# Substitutions in a nanobody designed against a Pedobacter DUF4369 protein

The target is a DUF4369 domain-containing protein from Pedobacter.

Target sequence: MTIKQILPITLSLCLFMSCKKNNEKVVFNGTYKGKFIEGLTNQLVSVNAEIKFDGTDYIATNGTGIFAVENSQIKFSMAYIATMDYIGNKVLNGDYKFVIKGDSLILDRITSEINYKNQYRLKRMN

Starting nanobody, numbered sequentially like the target: QVQLVESGGGSVQAGGSLRLSCAASGNIRNIRQMGWFRQGPGKEREGVASINTKFDRPYYTDSVKGRFTISQDNAKNTIYLQMNSLKPEDTAMYFCAGVNLPKPSRSPFGNFNYWGRGTQVTVSS

Modelled complex:
């Protein structure tokens, strides 16, 4: 056995471990149901919410579009508002931080407004 | 590149039913929304029903809710419009339409870019 054959095996292992460390994409799939919580801290409103994820597409109670995930952030790009009973503050659009704990998904809108909450509290249903 | 072909139009008495079909062909794998529009005599074209084809989510204009049903058969790349309890005011040319990627819109009937040639529906009193 030549040194060249040993080197390819050793290099492959190192590249394999390095490639695993650089994979940061989180994939969302399935149906999540729960609450959308919005408003000033002492005037919060809570309503039912549902989000379905499939590939790069999402559909929520009041709209649909595409989403992208980077690190612990998700960007929703809404294509249209899809409700006959329009409620503008319930439209899922923009940048959110996400936390996943088991079947629970928490989305917090990225904003500079300290006393204003825009949060989804969801549980995976399938 | 995308072809939409409607069928199923015709004449019917008020209270009757018709089922429209729209077969899609060509480069259709990115079609995200399909729908039915209509244009009556002297009127602007209006949305009737549309469907998000990935999530199978229908939308209806108020005047047809409870009477019309949009559906799809993904194996045949076809959408349908079941029209029940037809009224003379439903008389129009009905067009199938589609859009491949979501575009900003405040309506599930906005920003369609593929259109069929239409099929005539006539409802007599």
């Amino acid at each position: 056995m030549t040194i060249k054959q040993i080197l390819p095996i050793t290099l492959s292992l190192c590249l394999f471990m390095s490639c695993k460390k650089n994979n940061e994409k989180v994939v969302f799939n399935g149906t999540y149901k729960g609450k959308f919580i919005e408003g000033l801290t002492n005037q919060l409103v809570s309503v039912n919410a549902e989000i379905k994820f499939d590939g790069t597409d999402y559909i929520a109670t009041n709209g649909t579009g595409i989403f992208a995930v980077e690190n612990s952030q998700i960007k929703f790009s809404m294509a249209y508002i899809a409700t006959m009973d329009y409620i503008g503050n319930k439209v899922l659009n923009g940048d959110y931080k996400f936390v996943i704990k088991g079947d629970s998904l928490i989305l917090d809108r990225i904003t500079s407004e300290i006393n204003y909450k825009n949060q989804y509290r969801l549980k995976r249903m399938n | 590149q995308v072809q939409l072909v409607e069928s199923g139009g015709g004449s019917v008495q008020a209270g009757g039913s018709l089922r429209l079909s729209c077969a899609a062909s060509g480069n259709i794998r990115n079609i995200r929304q399909m729908g039915w529009f209509r244009q009556g005599p002297g009127k602007e074209r209006e949305g009737v029903a549309s469907i998000n084809t990935k999530f199978d989510r229908p939308y209806y204009t108020d005047s047809v809710k409870g009477r019309f049903t949009i559906s799809q058969d993904n194996a045949k790349n076809t959408i349908y419009l079941q029209m029940n309890s037809l009224k003379p005011e439903d008389t129009a040319m009905y067009f199938c339409a589609g859009v491949n990627l979501p575009k900003p819109s405040r309506s599930p009937f906005g920003n369609f870019n593929y259109w069929g040639r239409g099929t005539q529906v006539t409802v007599s009193s």

All structures and binding effects described here are computed predictions, and none has been measured.

1. With F55R in CDR2, the binder comes out far behind the starting design in the prediction. The original Phe55 lies against six strand residues of the target: Lys52, Phe53, Asp54, Asp57, Tyr58 and Ile59. The arginine variant cannot be placed reliably on the target. Despite the two aspartates, this patch appears to suit a flat, nonpolar ring better than a flexible, charged chain.

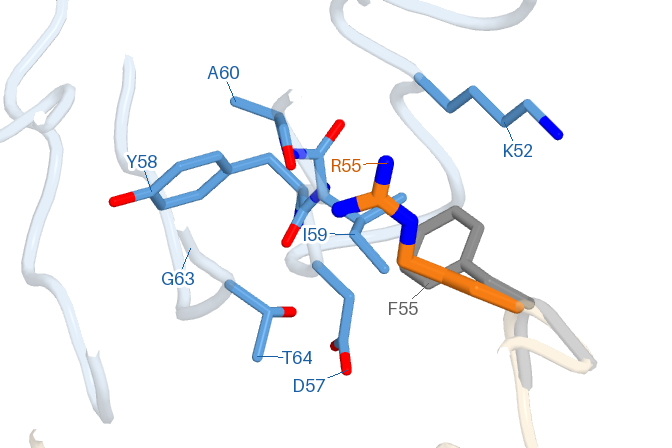
F55R is laid onto the earlier design's pose near target Lys52, Asp57, Tyr58 and Ile59, with the old side chain in gray, the new one in orange and target residues in blue. In every panel, a dashed line is a polar contact in that particular model; only those that persist from model to model count as bonds in the text.

2. With R106G in CDR3, predicted affinity rises, and the variant becomes the running best. Arg106 only grazes target Ile81, while the glycine sits lightly against Ala79, Tyr80 and Ile81. Binder Asn52 gains a hydrogen bond to target Tyr80, although binder Lys54 loses its salt bridge to target Asp57 and its hydrogen bond to the Asp54 backbone. Removing a large, little-used side chain may let CDR3 settle against the target loop.

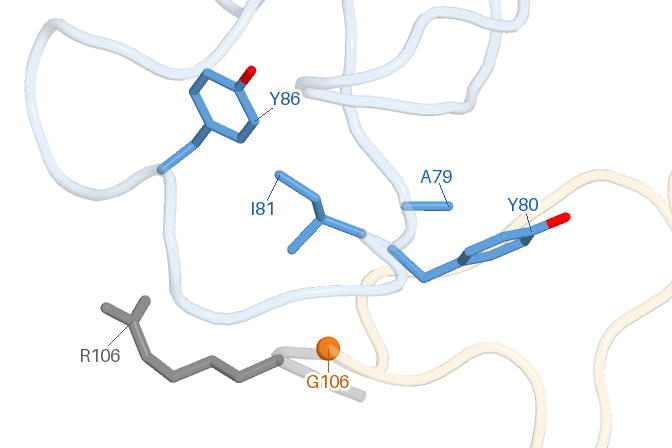
R106G is shown with target Ala79, Tyr80, Ile81 and Tyr86.

3. K54R in CDR2 leaves predicted affinity about level with the running best and is not kept. Binder Lys54 rests against target Asp57. Arginine keeps that contact and restores both the salt bridge and the hydrogen bond to the target Asp54 backbone. These bonds bring no evident net benefit, perhaps because the polar groups must give up water to form them.

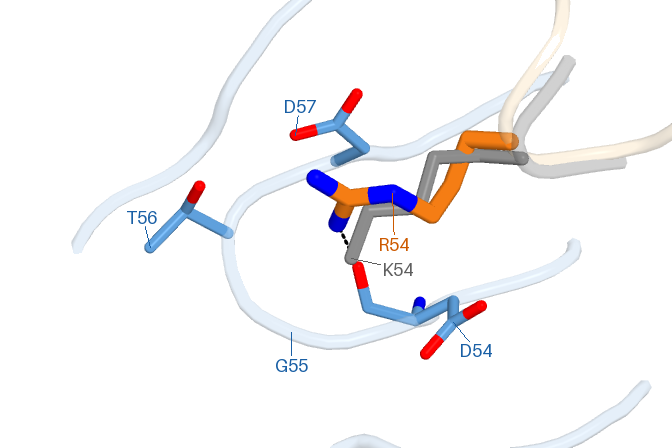
K54R is shown with target Asp54, Gly55, Thr56 and Asp57.

4. P104E in CDR3 makes no appreciable difference to the prediction, so the running best stands. Pro104 brushes target Met78 and Ala79, and the glutamate brushes only Ala79. Exchanging a rigid ring for a charged chain to so little effect suggests that this position is peripheral to the interface.

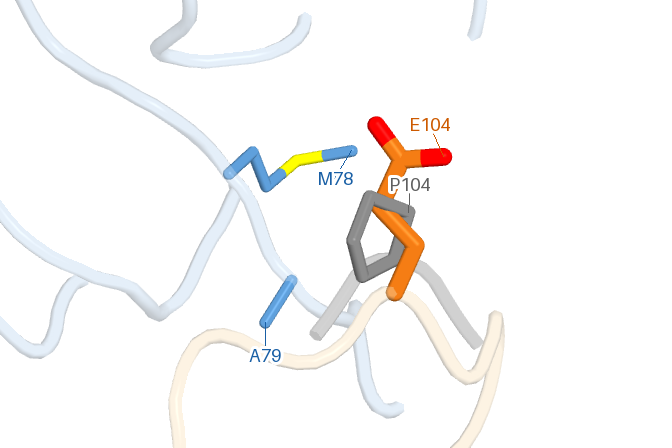
P104E is shown with target Met78 and Ala79.

5. The variant carrying Q33F in CDR1 is a poorer predicted binder and is set aside. Gln33 both lies against target Tyr80 and hydrogen-bonds to it. Phenylalanine contacts Tyr80 and Thr64 but cannot form that bond. The hydrogen bond from binder Asn52 also moves from Tyr80 to Thr64, and binder Phe55 loses contact with target Phe53. Added nonpolar surface apparently does not make up for depriving Tyr80 of its polar partners.

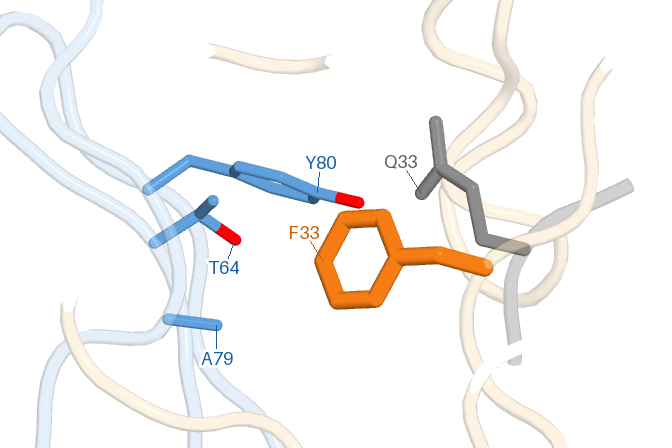
Q33F is shown with target Thr64, Ala79 and Tyr80.

6. With K103I in CDR3, the design comes out ahead in the prediction and is the new running best. Lysine and isoleucine alike make only marginal contact with target Ala79, so direct contact does not explain the gain. Elsewhere, binder Tyr59 gains a hydrogen bond to target Tyr80, and binder Pro102 no longer rests on Ala79. The branched side chain may act indirectly, by altering the shape of CDR3.

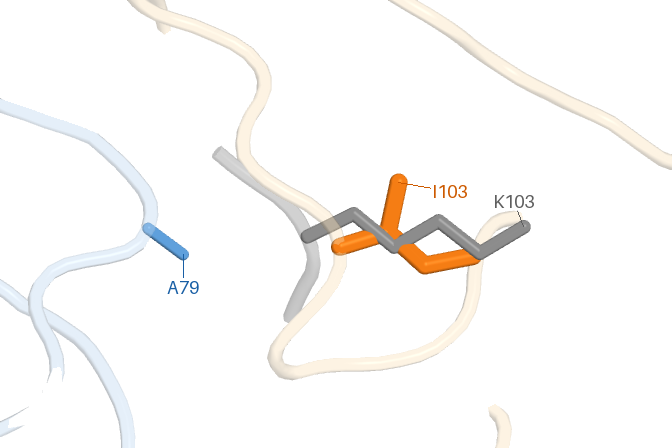
K103I is shown with target Ala79.

7. Predicted affinity falls with S105N in CDR3, and serine is retained. Both residues form the same backbone-to-backbone hydrogen bond with target Ala79, so the contacts do not account for the loss. One possibility is that a larger side chain fits less comfortably where the two main chains approach so closely.

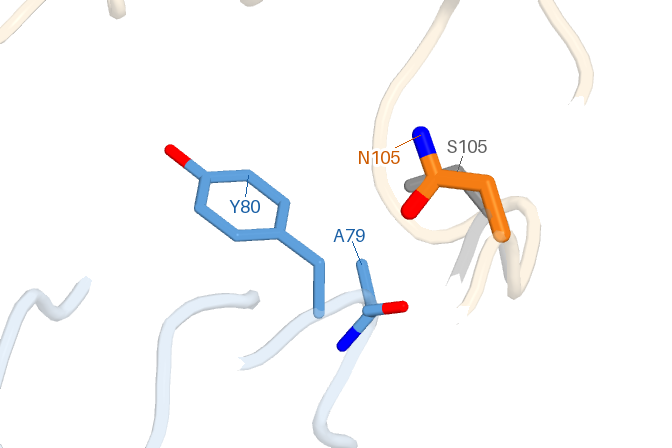
S105N is shown with target Ala79 and Tyr80.

8. S105L and S107R, made together in CDR3, give a far poorer predicted binder, and both are discarded. In the running best, the Ser105 backbone bonds to target Ala79, and Ser107 just reaches target Tyr80 and Ile81. The variant has no dependable modelled pose. Two bulky side chains may crowd this close-fitting segment, consistent with round 7, but their separate effects are unknown.

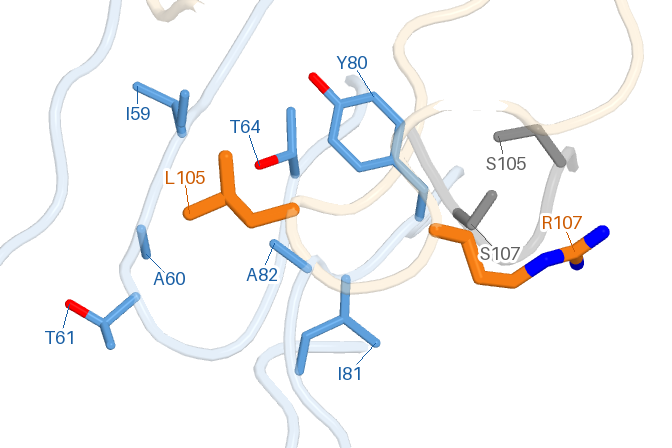
S105L and S107R are laid onto the earlier design's pose near target Ile59, Thr64, Tyr80, Ile81 and Ala82.

9. When R57Q in CDR2 is combined with P102L in CDR3, predicted affinity rises, and both enter the running best. Binder Gln57 lies against target Ile59 as the arginine did, but without the charge. Pro102 rests on target Ile66, whereas the leucine only skims it. The neighbouring binder residue, Leu101, gains contacts with target Gly65, Ala79 and Tyr80. Replacing the proline may free the backbone to seat Leu101, but neither substitution is tested alone, so the gain belongs to the pair.

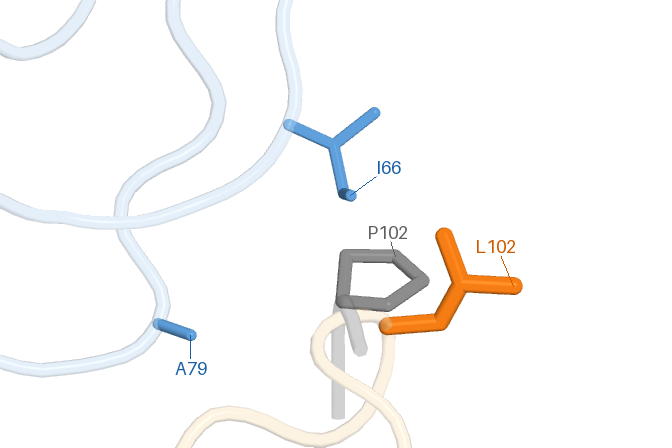
P102L is shown with target Ile66 and Ala79.

10. F55L together with Y59F, both in CDR2, puts the design far behind in the prediction, and neither is adopted. Binder Phe55 covers the target's strand patch, while binder Tyr59 contacts target Tyr80 and Ala82 and hydrogen-bonds to Tyr80. No reliable pose emerges for the variant. It lacks both the aromatic ring at 55 and the hydroxyl at 59, and this round cannot apportion the loss between them.

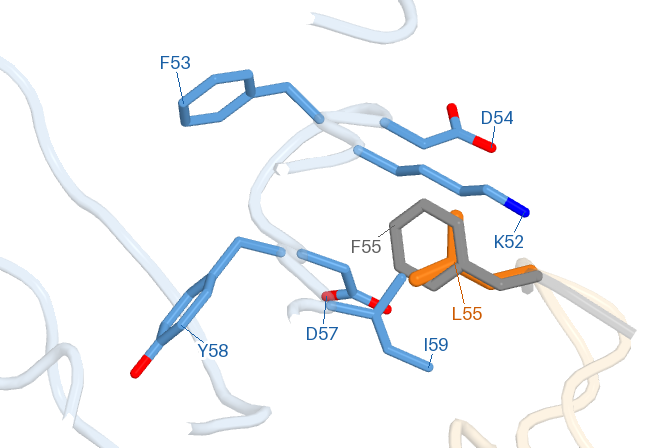
F55L is shown with target Lys52, Phe53, Asp54, Asp57, Tyr58 and Ile59.

11. With R32Y in CDR1, predicted affinity falls steeply, leaving the running best unchanged. Binder Arg32 forms a salt bridge with target Asp57, which neutral tyrosine cannot replace, and the variant's placement on the target becomes uncertain. This charge pair seems to matter much more than the one restored from binder position 54 in round 3.

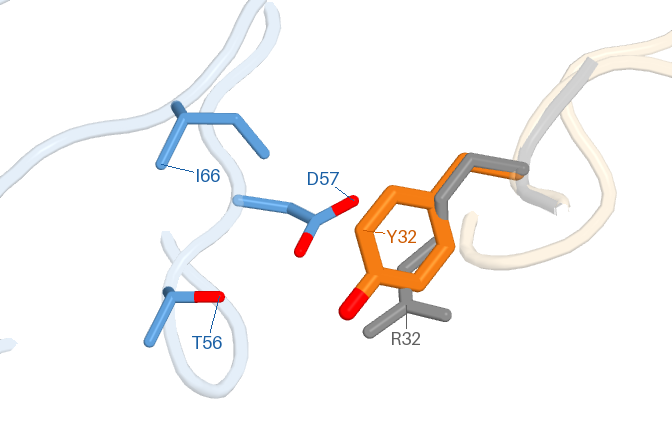
R32Y is laid onto the earlier design's pose near target Thr56, Asp57 and Ile66.

12. The F55S variant is a much poorer predicted binder and is dropped. Phe55 spans the target patch from Lys52 to Ile59, and with serine in its place no convincing pose is found. A small, polar side chain probably leaves most of this surface uncovered. As in round 1, removing the ring alone is enough to unsettle the modelled complex.

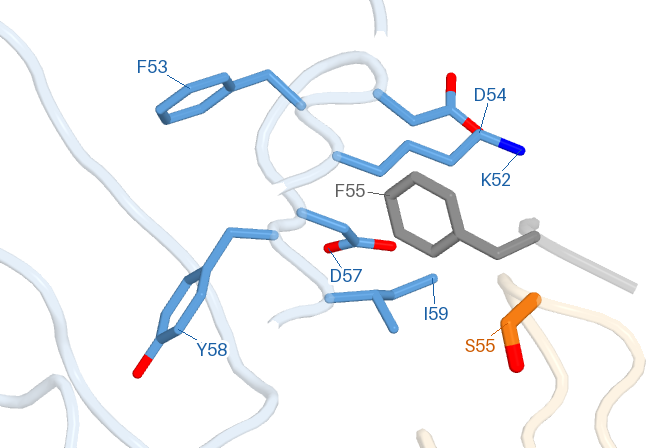
F55S is shown with target Lys52, Phe53, Asp54, Asp57, Tyr58 and Ile59.

13. Y59F on its own comes out behind in the prediction, so tyrosine stays. Phenylalanine still lies against target Tyr80 and Ala82, but without the hydroxyl it loses the hydrogen bond to Tyr80. The backbone bond between binder Gly106 and target Ile81 also disappears, suggesting that the hydroxyl helps hold the two loops together. The loss is smaller than in round 10, which implies that F55L contributed there.

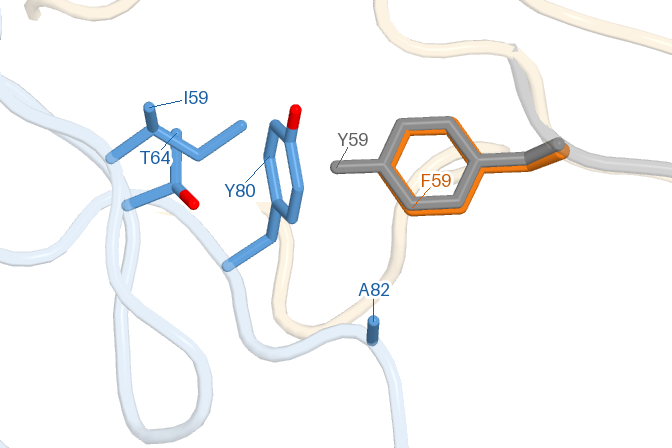
Y59F is shown with target Ile59, Thr64, Tyr80 and Ala82.

14. With F55W, predicted affinity falls sharply, and the substitution is not kept. Tryptophan contacts the same six target residues as phenylalanine, but CDR3 loosens. Binder Leu101 loses its contacts with target Gly65 and Ala79, and binder Gly106 loses its backbone bond to Ile81. The larger ring may displace the binder enough to disturb these contacts. Taken with the other variants at 55, this suggests that size matters as well as aromatic character.

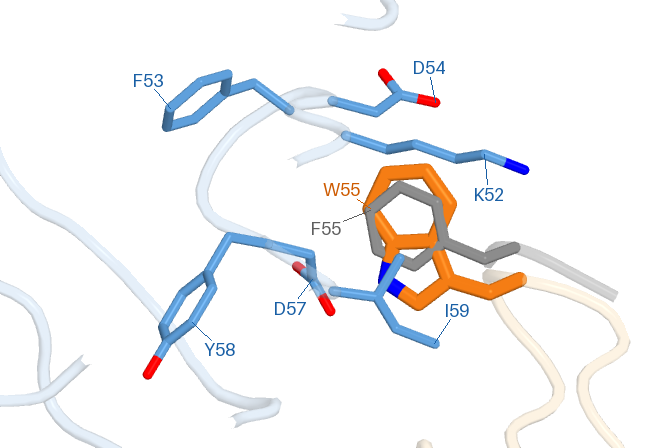
F55W is shown with target Lys52, Phe53, Asp54, Asp57, Tyr58 and Ile59.

15. P108W in CDR3 yields a far poorer predicted binder and is not carried forward. Pro108 fits against target Tyr80 and Ala82, whereas the tryptophan contacts Gly88 in a shifted pose. Binder Gln33 and Asn52 lose their hydrogen bonds to Tyr80, and Gln33 no longer lies against it. New contacts form, from binder Asn52 to target Thr64, Lys54 to the Asp54 backbone and Tyr59 to Ile81, but evidently do not compensate. Tryptophan is probably too large for the space beside Tyr80.

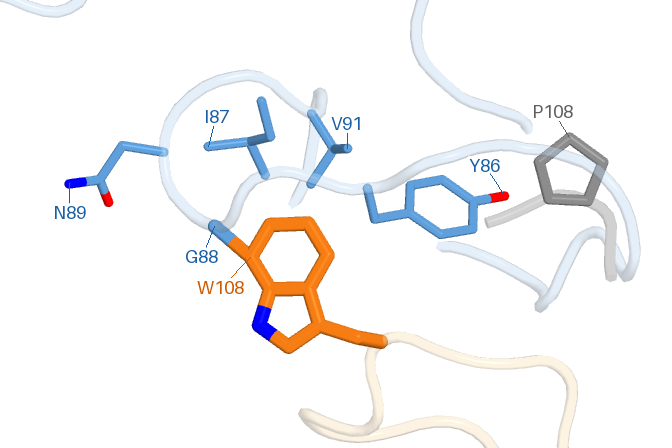
P108W is shown with the old binder laid onto the new pose, near target Tyr86, Ile87, Gly88, Asn89 and Val91.

The best design overall is that of round 9, which carries R57Q, P102L, K103I and R106G. It comes out far ahead of the starting design in the prediction, although its modelled interface is only moderately certain.

Final sequence: QVQLVESGGGSVQAGGSLRLSCAASGNIRNIRQMGWFRQGPGKEREGVASINTKFDQPYYTDSVKGRFTISQDNAKNTIYLQMNSLKPEDTAMYFCAGVNLLIPSGSPFGNFNYWGRGTQVTVSS

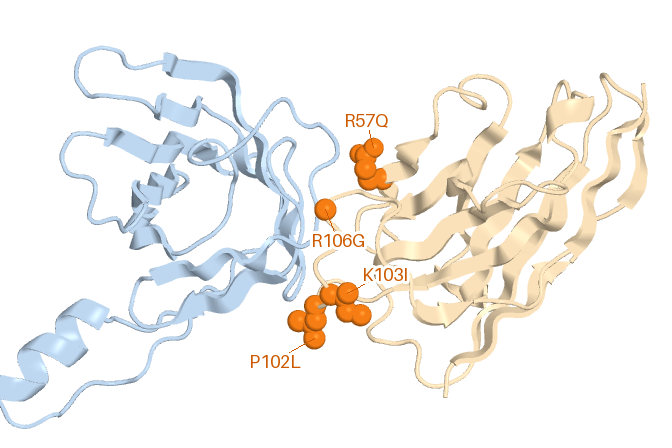
The whole final complex is shown with the target in pale blue, the binder in pale orange and the side chains that differ from the start as orange spheres.

The predictions favor a binder that holds two areas of this target together. On the strands around target Lys52 to Ile59, they favor phenylalanine at binder position 55, with Arg32 pairing with target Asp57. Smaller, larger and charged replacements for Phe55 are best avoided, and an added salt bridge from binder position 54 offers no clear benefit.

At the target loop from Ala79 to Ala82, the predictions favor surrounding Tyr80 with hydrogen-bonding side chains from binder Gln33, Asn52 and Tyr59, and with nonpolar contact from Leu101 and Pro108. Small residues at binder positions 105 and 106 suit the backbone bonds to target Ala79 and Ile81. Isoleucine at binder 103 and the pair Gln57 and Leu102 are also favored, possibly for indirect reasons, while position 104 tolerates glutamate. The other changes to avoid are added bulk at binder positions 105 to 108 and the loss of polar groups that bond to target Tyr80.